The starting design is a 94-residue minibinder with two helices, and its target is a reactive intermediate/imine deaminase from Pseudomonadota.

Target: MLNVSRNLNLPHSPGIRAGDLIFLSGMVSVDPATGERSLGTVAHETRQILSNMAHMLESAGSSLERVVKINVLLYDMLEFENMNAVYREFFPHDPPARTTCGVQLSSGLKVEIDCIAIV

Starting design: NELKKRLEEFIKEFKAENKNFKEEEKAMKENLKKIRKELEEKVKKTGSEEAKEKLRRFEKTAKEEKKEFFIAKLMFLQGAHSTMNDMELAVAQQ

Modelled complex:
Amino acid sequence: MLNVSRNLNLPHSPGIRAGDLIFLSGMVSVDPATGERSLGTVAHETRQILSNMAHMLESAGSSLERVVKINVLLYDMLEFENMNAVYREFFPHDPPARTTCGVQLSSGLKVEIDCIAIV
Amino acid sequence: NELKKRLEEFIKEFKAENKNFKEEEKAMKENLKKIRKELEEKVKKTGSEEAKEKLRRFEKTAKEEKKEFFIAKLMFLQGAHSTMNDMELAVAQQ
């Protein structure tokens, strides 16, 4: 069900359901109205990603509150607290297990986040 | 070279499909608005409970159709942008 047109041959699925678990691939900041990257500060990108993630989880019968694992990938670990400030707004209570690390992202992108959630 | 060509082709295909999503969304919203107007006029003309119930059922169905379209679009966008990020990094490493 998680397909794209044949002309857009993806090497991975945006999300997978396996039993009671939902696995989402790494998400980057995208404005769903335009379909374009929504670049900005780390705070801005974190907010856009987690907002989109909430929508995808809700469509699958889950929610951010049912997330059990998160990987946060930052282009620069010096931005850790800027990400964290927004992250706490979305996970204010009983936050999921988390890995945070510095990685290389393509130009302009600062944050990538994936998750595992329970349905 | 080869990887850069594949990236350029992928971007071109993404842009075409993104445009298709935008056009389909516009068409869906216009169609729903047209149907809503017709049902609202029927309620205004008749005042019947039958007409009112059809409008209520339509509103529920329309909300679900919009939601399903939005999620399909999000999945497409996240998959496409994740792939482009990977390919762009690989090209930059060459």

The binder's second helix makes most of the contacts, running from the target's helix around His55, past its Val28–Arg37 loop, to its Gln104–Leu109 loop. The first helix touches the target's Leu8, Leu10 and Thr34. All structures and binding effects here are computed by a model, and none is measured.

Each mutant is built on the running best and compared with it. Swapped residues always belong to the binder, and the partners they touch to the target.

Problem: Tighter or looser predicted binding after E17R+I71V+T83D+E88Q? Glu17 has no steady partner, Ile71 touches the target's His55 and Ser59, Thr83 its Pro11, and Glu88 its Arg37 and Ser106.

Solution: Looser. Arg17 reaches Asn7 and Leu8, but Val71 loses His55, Asp83 shifts to Leu10, and Gln88 reduces a salt bridge with Arg37 to a hydrogen bond. Several small losses may add up.

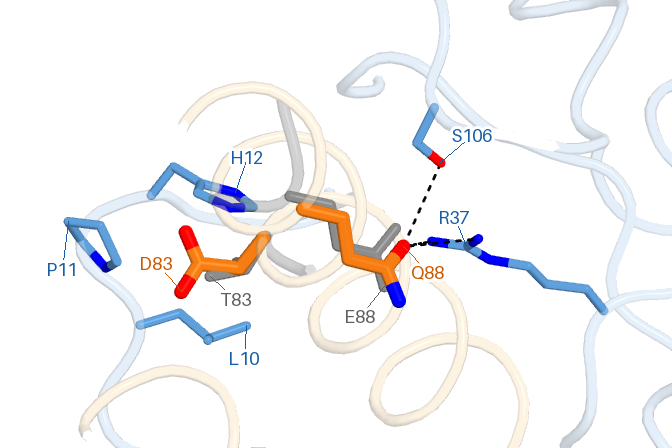
E88Q and T83D near the target's Leu10, Pro11, Arg37 and Ser106, with old side chains gray, new ones orange and target residues blue. In every panel, a dashed line is a polar contact in that particular model; the description keeps to bonds found in a majority of the models.

Problem: Is K22I+F76M+S82Y+E88Y predicted to outperform the running best? Lys22 hydrogen-bonds to the target's Thr34, Ser82 to its His12 and Glu88 to its Arg37 and Ser106. Phe76 rests on its Leu8.

Solution: No, it underperforms. Met76 keeps Leu8 and Tyr82 lies against His12 and Gly26, but Ile22 and Tyr88 only graze the target. The new packing may not repay the lost polar bonds.

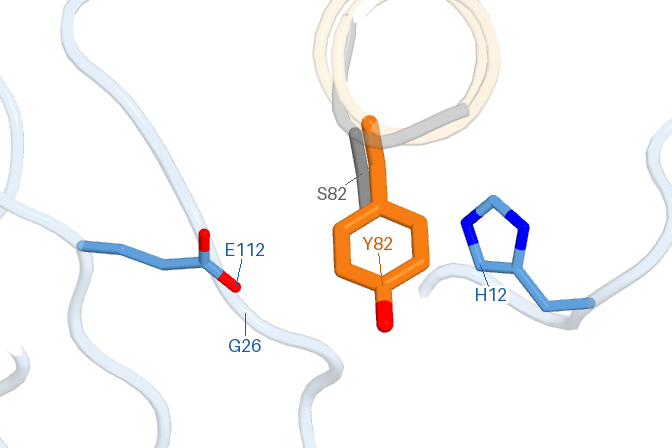
S82Y beside the target's His12, Gly26 and Glu112.

Problem: How does N18F+K42E+L77V+N85H change predicted affinity? Asn18 hydrogen-bonds to the target's Thr34, Leu77 touches its Val30, Pro32 and Gly35, and Asn85 its Ser106 and Leu109. Lys42 has no steady partner.

Solution: It probably raises it, and this mutant becomes the running best. Phe18 covers Thr34 and Gly35, while His85 adds Leu105 and keeps a bond to Ser106's backbone. Val77 gives up Pro32, and Glu42 stays out of contact. The two rings plausibly cover more loop surface than the asparagines did.

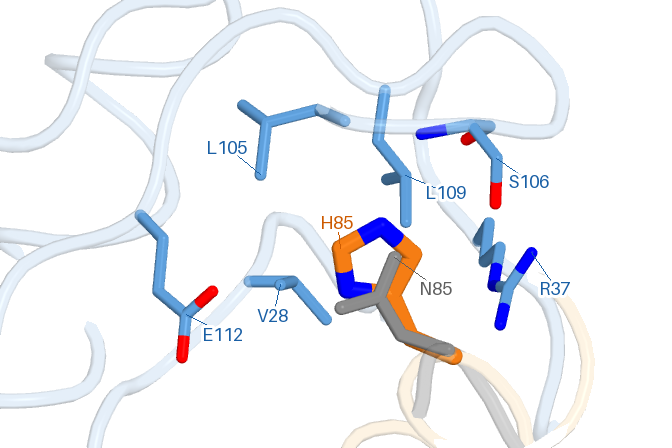
N85H among the target's Leu105, Ser106 and Leu109.

Problem: Does the model expect tighter or looser binding after A80M+L89T? Ala80 grazes the target's Leu8 and Leu10, and Leu89 lies along its Gln104, Leu105 and Ser106.

Solution: Looser. Met80 reaches both leucines, but the binder's Phe10 and Phe14 lose Leu8, perhaps crowded out. Thr89 hydrogen-bonds to Ser106 and gives up Leu105.

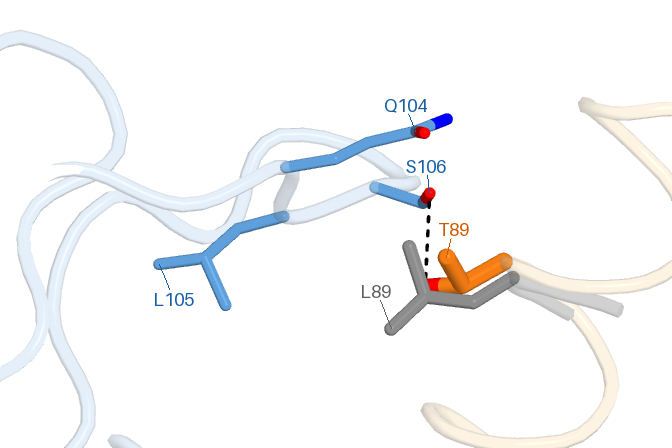
L89T beside the target's Gln104, Leu105 and Ser106.

Problem: Should we expect F14Y+I71V+S82V+Q93N to outperform the running best? Phe14 touches the target's Leu8 and Gly35, and Ile71 its His55 and Ser59. Ser82 skims its His12 and Gly26, and Gln93 hydrogen-bonds to its Gln104.

Solution: Yes, it is predicted to, and all four swaps carry forward. Tyr14 adds a hydrogen bond to Gly35's backbone, and Val82 nestles against His12 and Val28. These are the likeliest gains, since Asn93 merely keeps Gln104 and Val71 holds only Ser59.

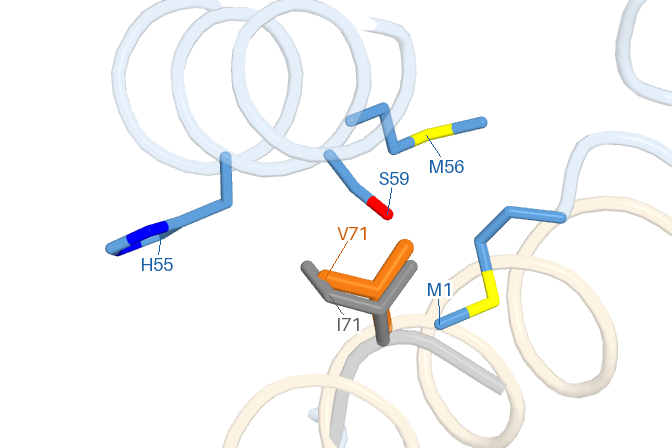
I71V near the target's His55, Met56 and Ser59.

Problem: What does E24F+V77I+A80I+H85T do to computed affinity? Glu24 forms a salt bridge with the target's Arg6, Val77 touches its Val30 and Gly35, Ala80 grazes its Leu8 and Leu10, and His85 covers its Leu105, Ser106 and Leu109.

Solution: It probably lowers it sharply. Ile77 adds Pro32, but Phe24 has no steady partner and Thr85 trades Leu105 and Ser106 for a bond to Arg37. Ile80 takes Leu8 while the binder's Phe10 and Tyr14 lose it, again suggesting that bulk at 80 displaces helpful neighbors.

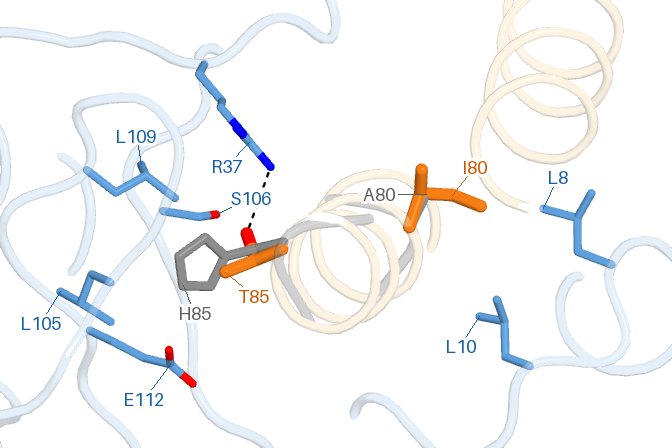
H85T and A80I with the target's Leu8, Leu10, Arg37 and Leu109.

Problem: Tighter or looser in the model after F21L+V77L+Q78N+H85N? Phe21 rests on the target's Val4 and Arg6, and Val77 on its Val30 and Gly35. Gln78 touches its Met27 and bonds to its Val28 backbone, while His85 covers its Leu105, Ser106 and Leu109.

Solution: Much looser. Leu77 adds Pro32 and Asn78 switches its bond to Gly26, while Leu21 loses Val4 and Asn85 loses Leu105. Undoing two swaps from an earlier gain, at 77 and 85, may be the main cost.

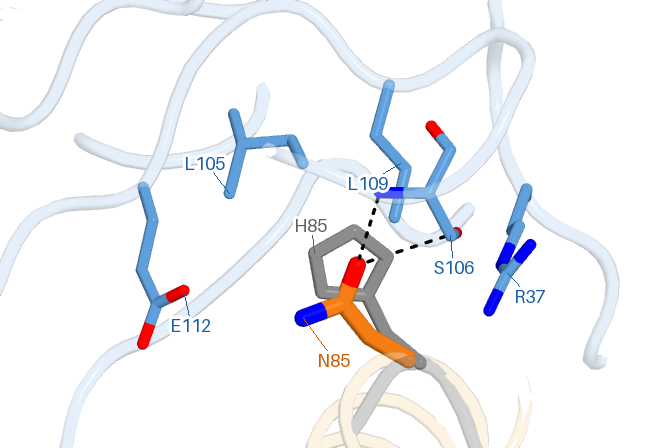
H85N beside the target's Leu105, Ser106 and Leu109.

Problem: Is F10A+F21M+F70Y+L89A predicted to beat the running best? Phe10 touches the target's Leu8 and Leu10, Phe21 its Val4 and Arg6, Phe70 its Pro32 and His55, and Leu89 its Gln104–Ser106 stretch.

Solution: No, it falls short. Tyr70 keeps both partners and Met21 keeps Arg6, but the alanines make little or no contact. Less buried nonpolar surface is the likely reason.

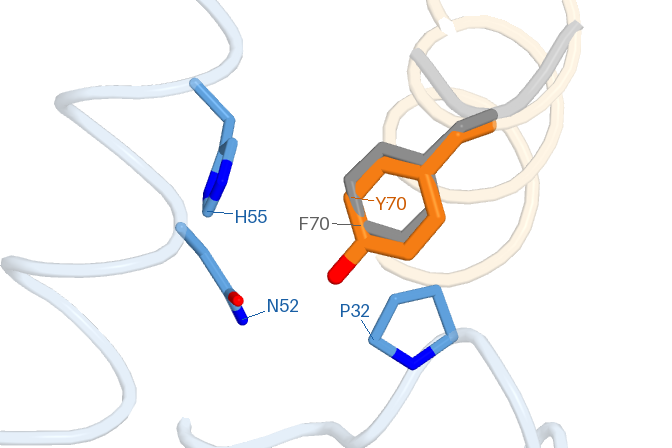
F70Y near the target's Pro32, Asn52 and His55.

Problem: How does Q78M+A80V+V82L+N93H affect predicted affinity? Gln78 bonds to the target's Val28 backbone and touches its Met27. Ala80 grazes its Leu8 and Leu10, Val82 contacts its His12 and Val28, and Asn93 bonds to its Gln104.

Solution: It probably lowers it. Met78 touches Met27 and Val30, but its side chain cannot donate a hydrogen bond, which may leave the target's backbone unsatisfied. Leu82 loses Val28, His93 only brushes Gln104, and Val80 adds nothing.

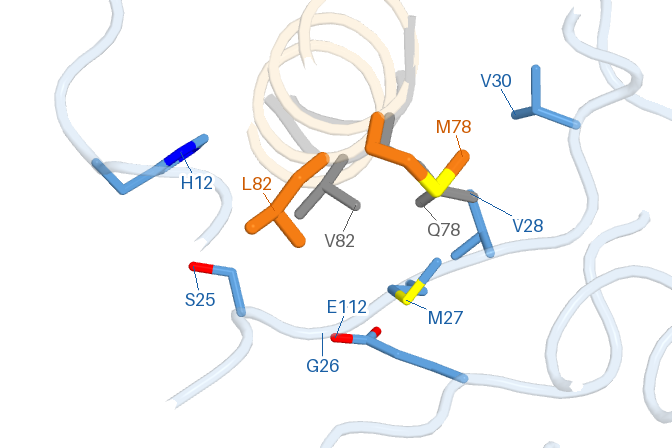
Q78M and V82L near the target's His12, Met27, Val28 and Val30.

Problem: Tighter or looser modelled binding after F70Y+K73G+L74M+Q78A? Phe70, Lys73 and Leu74 all touch the target's Pro32. Phe70 also meets its His55, Leu74 its Asn52 and Met56, and Gln78 its Met27 and Val28.

Solution: Looser. Met74 keeps the same partners, but Tyr70 and Gly73 lose Pro32, and Ala78 forfeits the backbone bond. Glycine may also destabilize the helix.

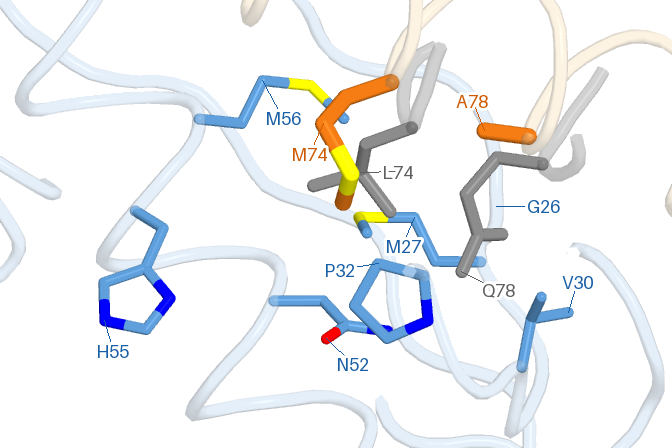
L74M and Q78A near the target's Met27, Pro32, Asn52 and Met56.

Problem: Does the model rank F21D+K73F above the running best? Phe21 lies on the target's Val4 and Arg6, and Lys73 on its Pro32.

Solution: No, far below. The model cannot place this mutant reliably, so there are no contacts to explain the result. Putting a charge where a ring met valine could be costly, but that is conjecture.

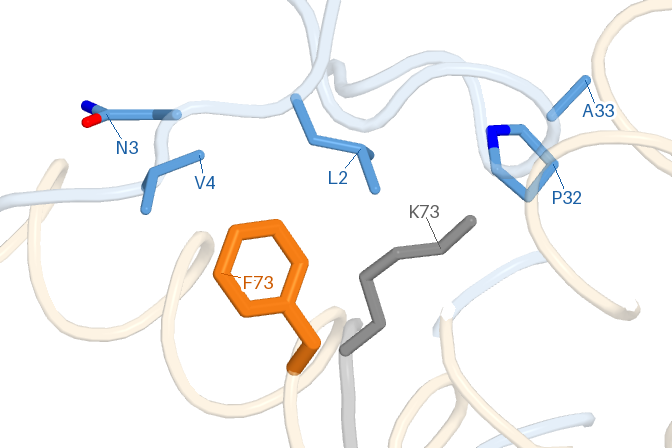
K73F with the target's Val4, Pro32 and Ala33.

Problem: How does F18H+Q78M+M84Q+L89F change computed affinity? Phe18 covers the target's Thr34 and Gly35, Gln78 meets its Met27 and Val28, Met84 skims its Arg37, and Leu89 lines its Gln104–Ser106 stretch.

Solution: It probably lowers it greatly. The binding geometry is too uncertain to blame any one swap, though Met78 has now appeared in two weaker mutants.

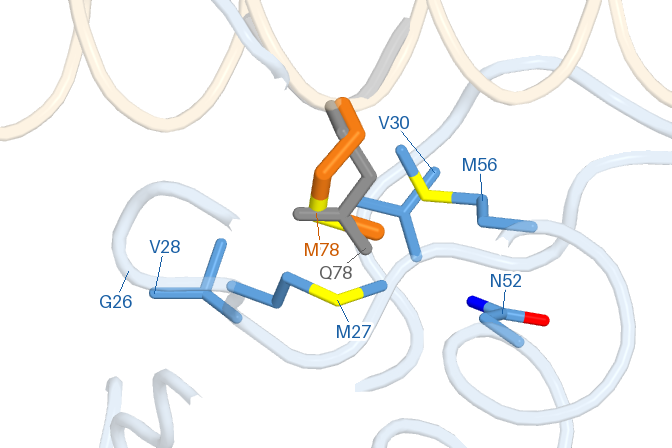
Q78M with the target's Gly26, Met27, Val28 and Val30.

Problem: Tighter or looser predicted binding after E8K+V77L+Q78N+H85Q? Glu8 has no steady partner. Val77 touches the target's Val30 and Gly35, Gln78 its Met27 and Val28, and His85 its Leu105, Ser106 and Leu109.

Solution: Looser, which the contacts do not readily explain. Lys8 stays free, Leu77 adds Pro32, and Asn78 bonds to the backbones of both Gly26 and Val28. Gln85 keeps histidine's partners and adds Glu112. Extra contacts evidently do not guarantee a better prediction.

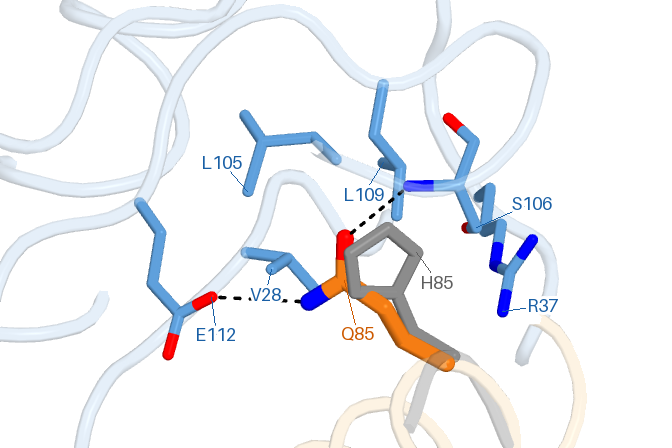
H85Q among the target's Leu105, Ser106, Leu109 and Glu112.

Problem: Is F21L+K73L+V82L+E88A expected to outperform the running best? Phe21 touches the target's Val4 and Arg6, Lys73 its Pro32, and Val82 its His12 and Val28. Glu88 bonds to its Arg37 and Ser107.

Solution: No, predicted performance is on par, and the running best stays. Leu21 moves to Leu2, Leu73 keeps Pro32, and Leu82 meets His12 and Gly26. Ala88 loses the salt bridge, so that bond seems dispensable or is offset here.

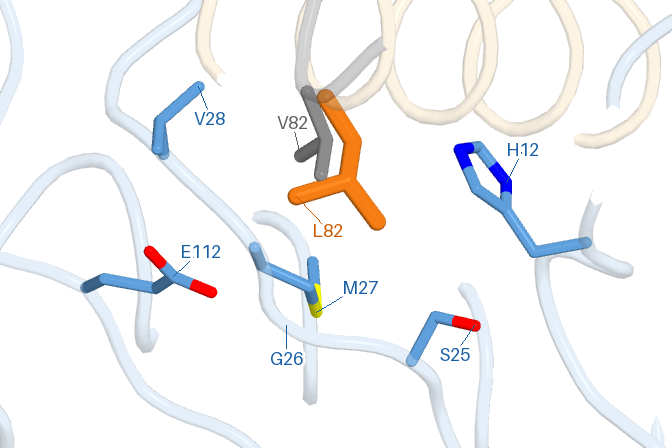
V82L near the target's His12, Gly26 and Val28.

Problem: What does E24D+E68L+A80S+E88I do to modelled affinity? Glu24 pairs with the target's Arg6, and Glu88 with its Arg37 and Ser107. Ala80 grazes its Leu8 and Leu10, and Glu68 has no steady partner.

Solution: It probably lowers it. Asp24 keeps its salt bridge, Leu68 and Ser80 add no contacts, and Ile88 only leans on Ser106. Losing Glu88 was just tolerated, so the cause is unclear, although serine and aspartate both make poorer helices.

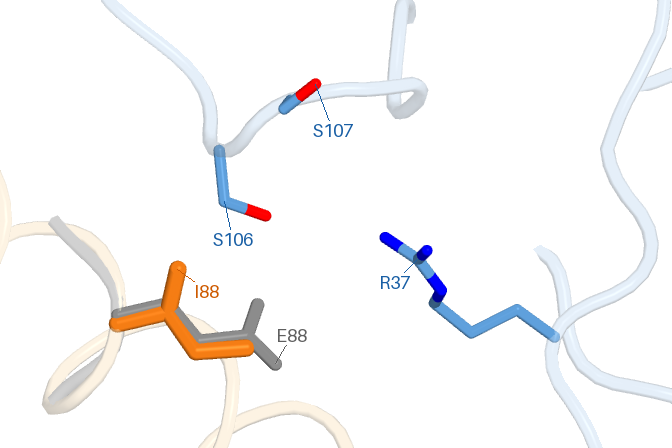
E88I beside the target's Arg37, Ser106 and Ser107.

Problem: Tighter or looser in the model after V71Q+M75L+H81R+E88Q? Val71 touches the target's Ser59, and Met75 its Met1, Val4, Pro14 and Met56. His81 sits against its Val30 and Gly35–Arg37, and Glu88 bonds to its Arg37 and Ser107.

Solution: Much looser. Gln71 keeps Ser59, but Leu75 loses Met1 and Pro14. Arg81 gains a salt bridge with Glu36 yet brings positive charge close to Arg37, just as Gln88 removes a countercharge. Repulsion is a plausible culprit.

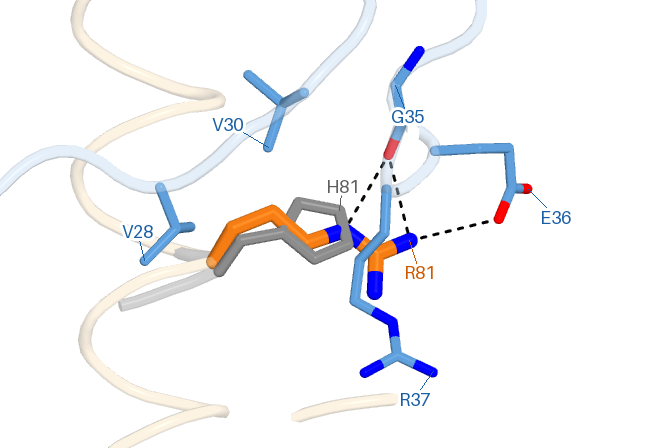
H81R near the target's Val30, Gly35, Glu36 and Arg37.

Problem: Is F21W+Q78N predicted to outperform the running best? Phe21 rests on the target's Val4 and Arg6, while Gln78 touches its Met27 and bonds to its Val28 backbone.

Solution: Yes, and it becomes the running best. Trp21 lies against Arg6, a pairing that suits a broad aromatic ring. Asn78 keeps Met27 and bonds to both the Gly26 and Val28 backbones. Asn78 also appeared in two weaker mutants, each with swaps at 77 and 85, so its own share is uncertain.

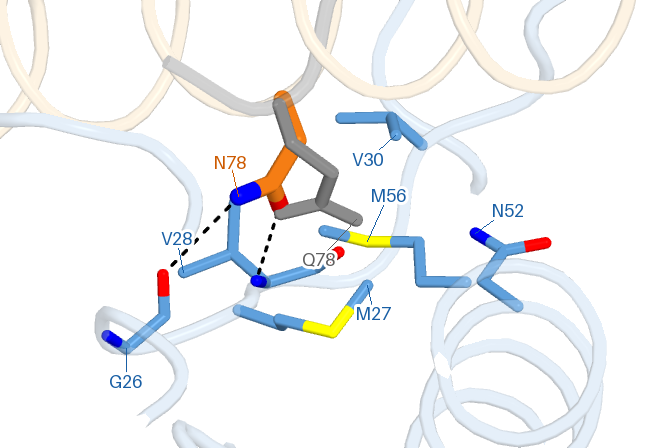
Q78N beside the target's Gly26, Met27 and Val28.

Problem: How does Y14Q+A72I+H85F+E88Q shift predicted affinity? Tyr14 holds the target's Leu8 and Gly35, and Ala72 skims its Leu2 and Val4. His85 covers its Leu105, Ser106 and Leu109, and Glu88 bonds to its Arg37 and Ser107.

Solution: It probably lowers it substantially. Gln14, Ile72 and Gln88 hardly reach the target. Phe85 touches Val28, Arg37, Ser106 and Leu109, but loses Leu105 and the backbone bond. Losing anchors on both helices probably explains the drop.

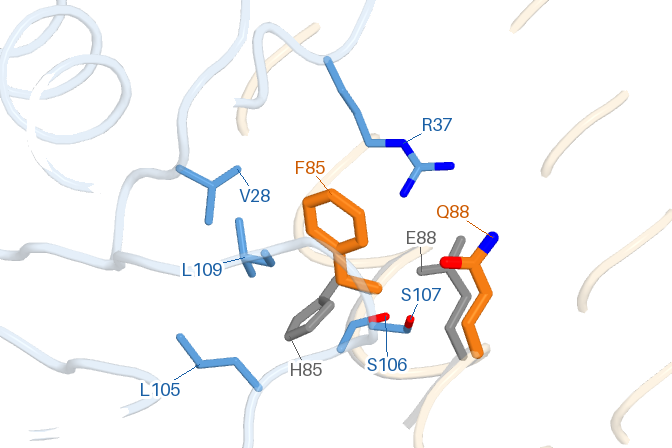
H85F and E88Q near the target's Val28, Arg37, Ser106 and Leu109.

Problem: Tighter or looser computed binding after E17P+G79E? Glu17 forms a salt bridge with the target's Arg6 and a hydrogen bond with its Asn7. Gly79 grazes its Leu10 and His12.

Solution: Looser. Glu79 bonds to His12 and touches Pro14, but Pro17 has no steady partner, and the binder's Glu24 also loses Arg6. Proline may distort the first helix.

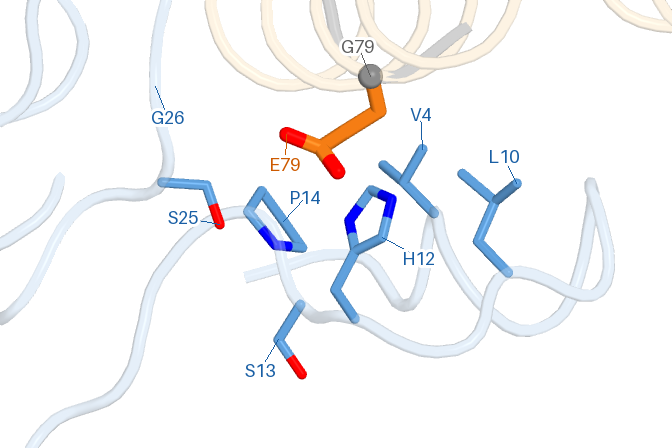
G79E near the target's Leu10, His12 and Pro14.

The overall best combines N18F+K42E+L77V+N85H, F14Y+I71V+S82V+Q93N and F21W+Q78N. It is predicted to bind far better than the starting design, with a confidently modelled interface.

Final design: NELKKRLEEFIKEYKAEFKNWKEEEKAMKENLKKIRKELEEEVKKTGSEEAKEKLRRFEKTAKEEKKEFFVAKLMFVNGAHVTMHDMELAVANQ

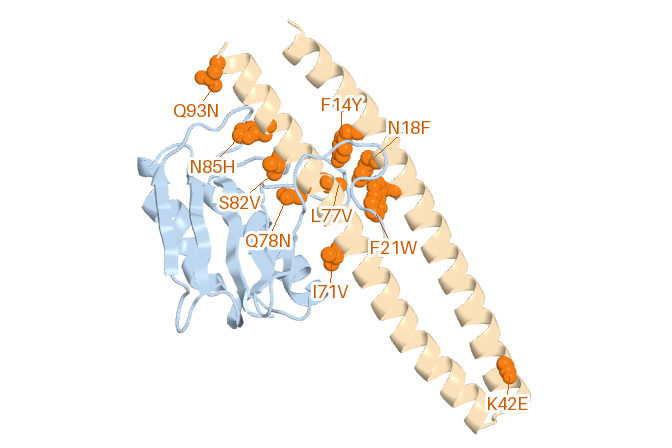
The final complex, with the target pale blue, the binder pale orange and side chains that differ from the start as orange spheres.

What does this target want? Every mutant carries several swaps, so the lessons for single positions are inferences. On the binder's first helix, the predictions favor aromatic rings: Phe10 and Tyr14 on the target's Leu8, Phe18 on its Thr34 and Gly35, and Trp21 on its Arg6, which also pairs with the binder's Glu17 and Glu24.

On the second helix, they favor nonpolar side chains at 70, 71 and 74–77, against the target's Val4, Val30, Pro32 and Met56, with compact valines at 77 and 82 and leucine at 89. Between these, the target's exposed backbone suits hydrogen-bonding side chains on the binder: Asn78 for Gly26 and Val28, His81 for Gly35, and His85 for Ser106. The binder's Glu88 complements the target's Arg37, though it seems less essential.

The predictions argue against bulk at binder position 80, positive charge at 81, methionine or alanine at 78, replacing His85, trimming large nonpolar anchors to alanine, and introducing proline or glycine within the helices.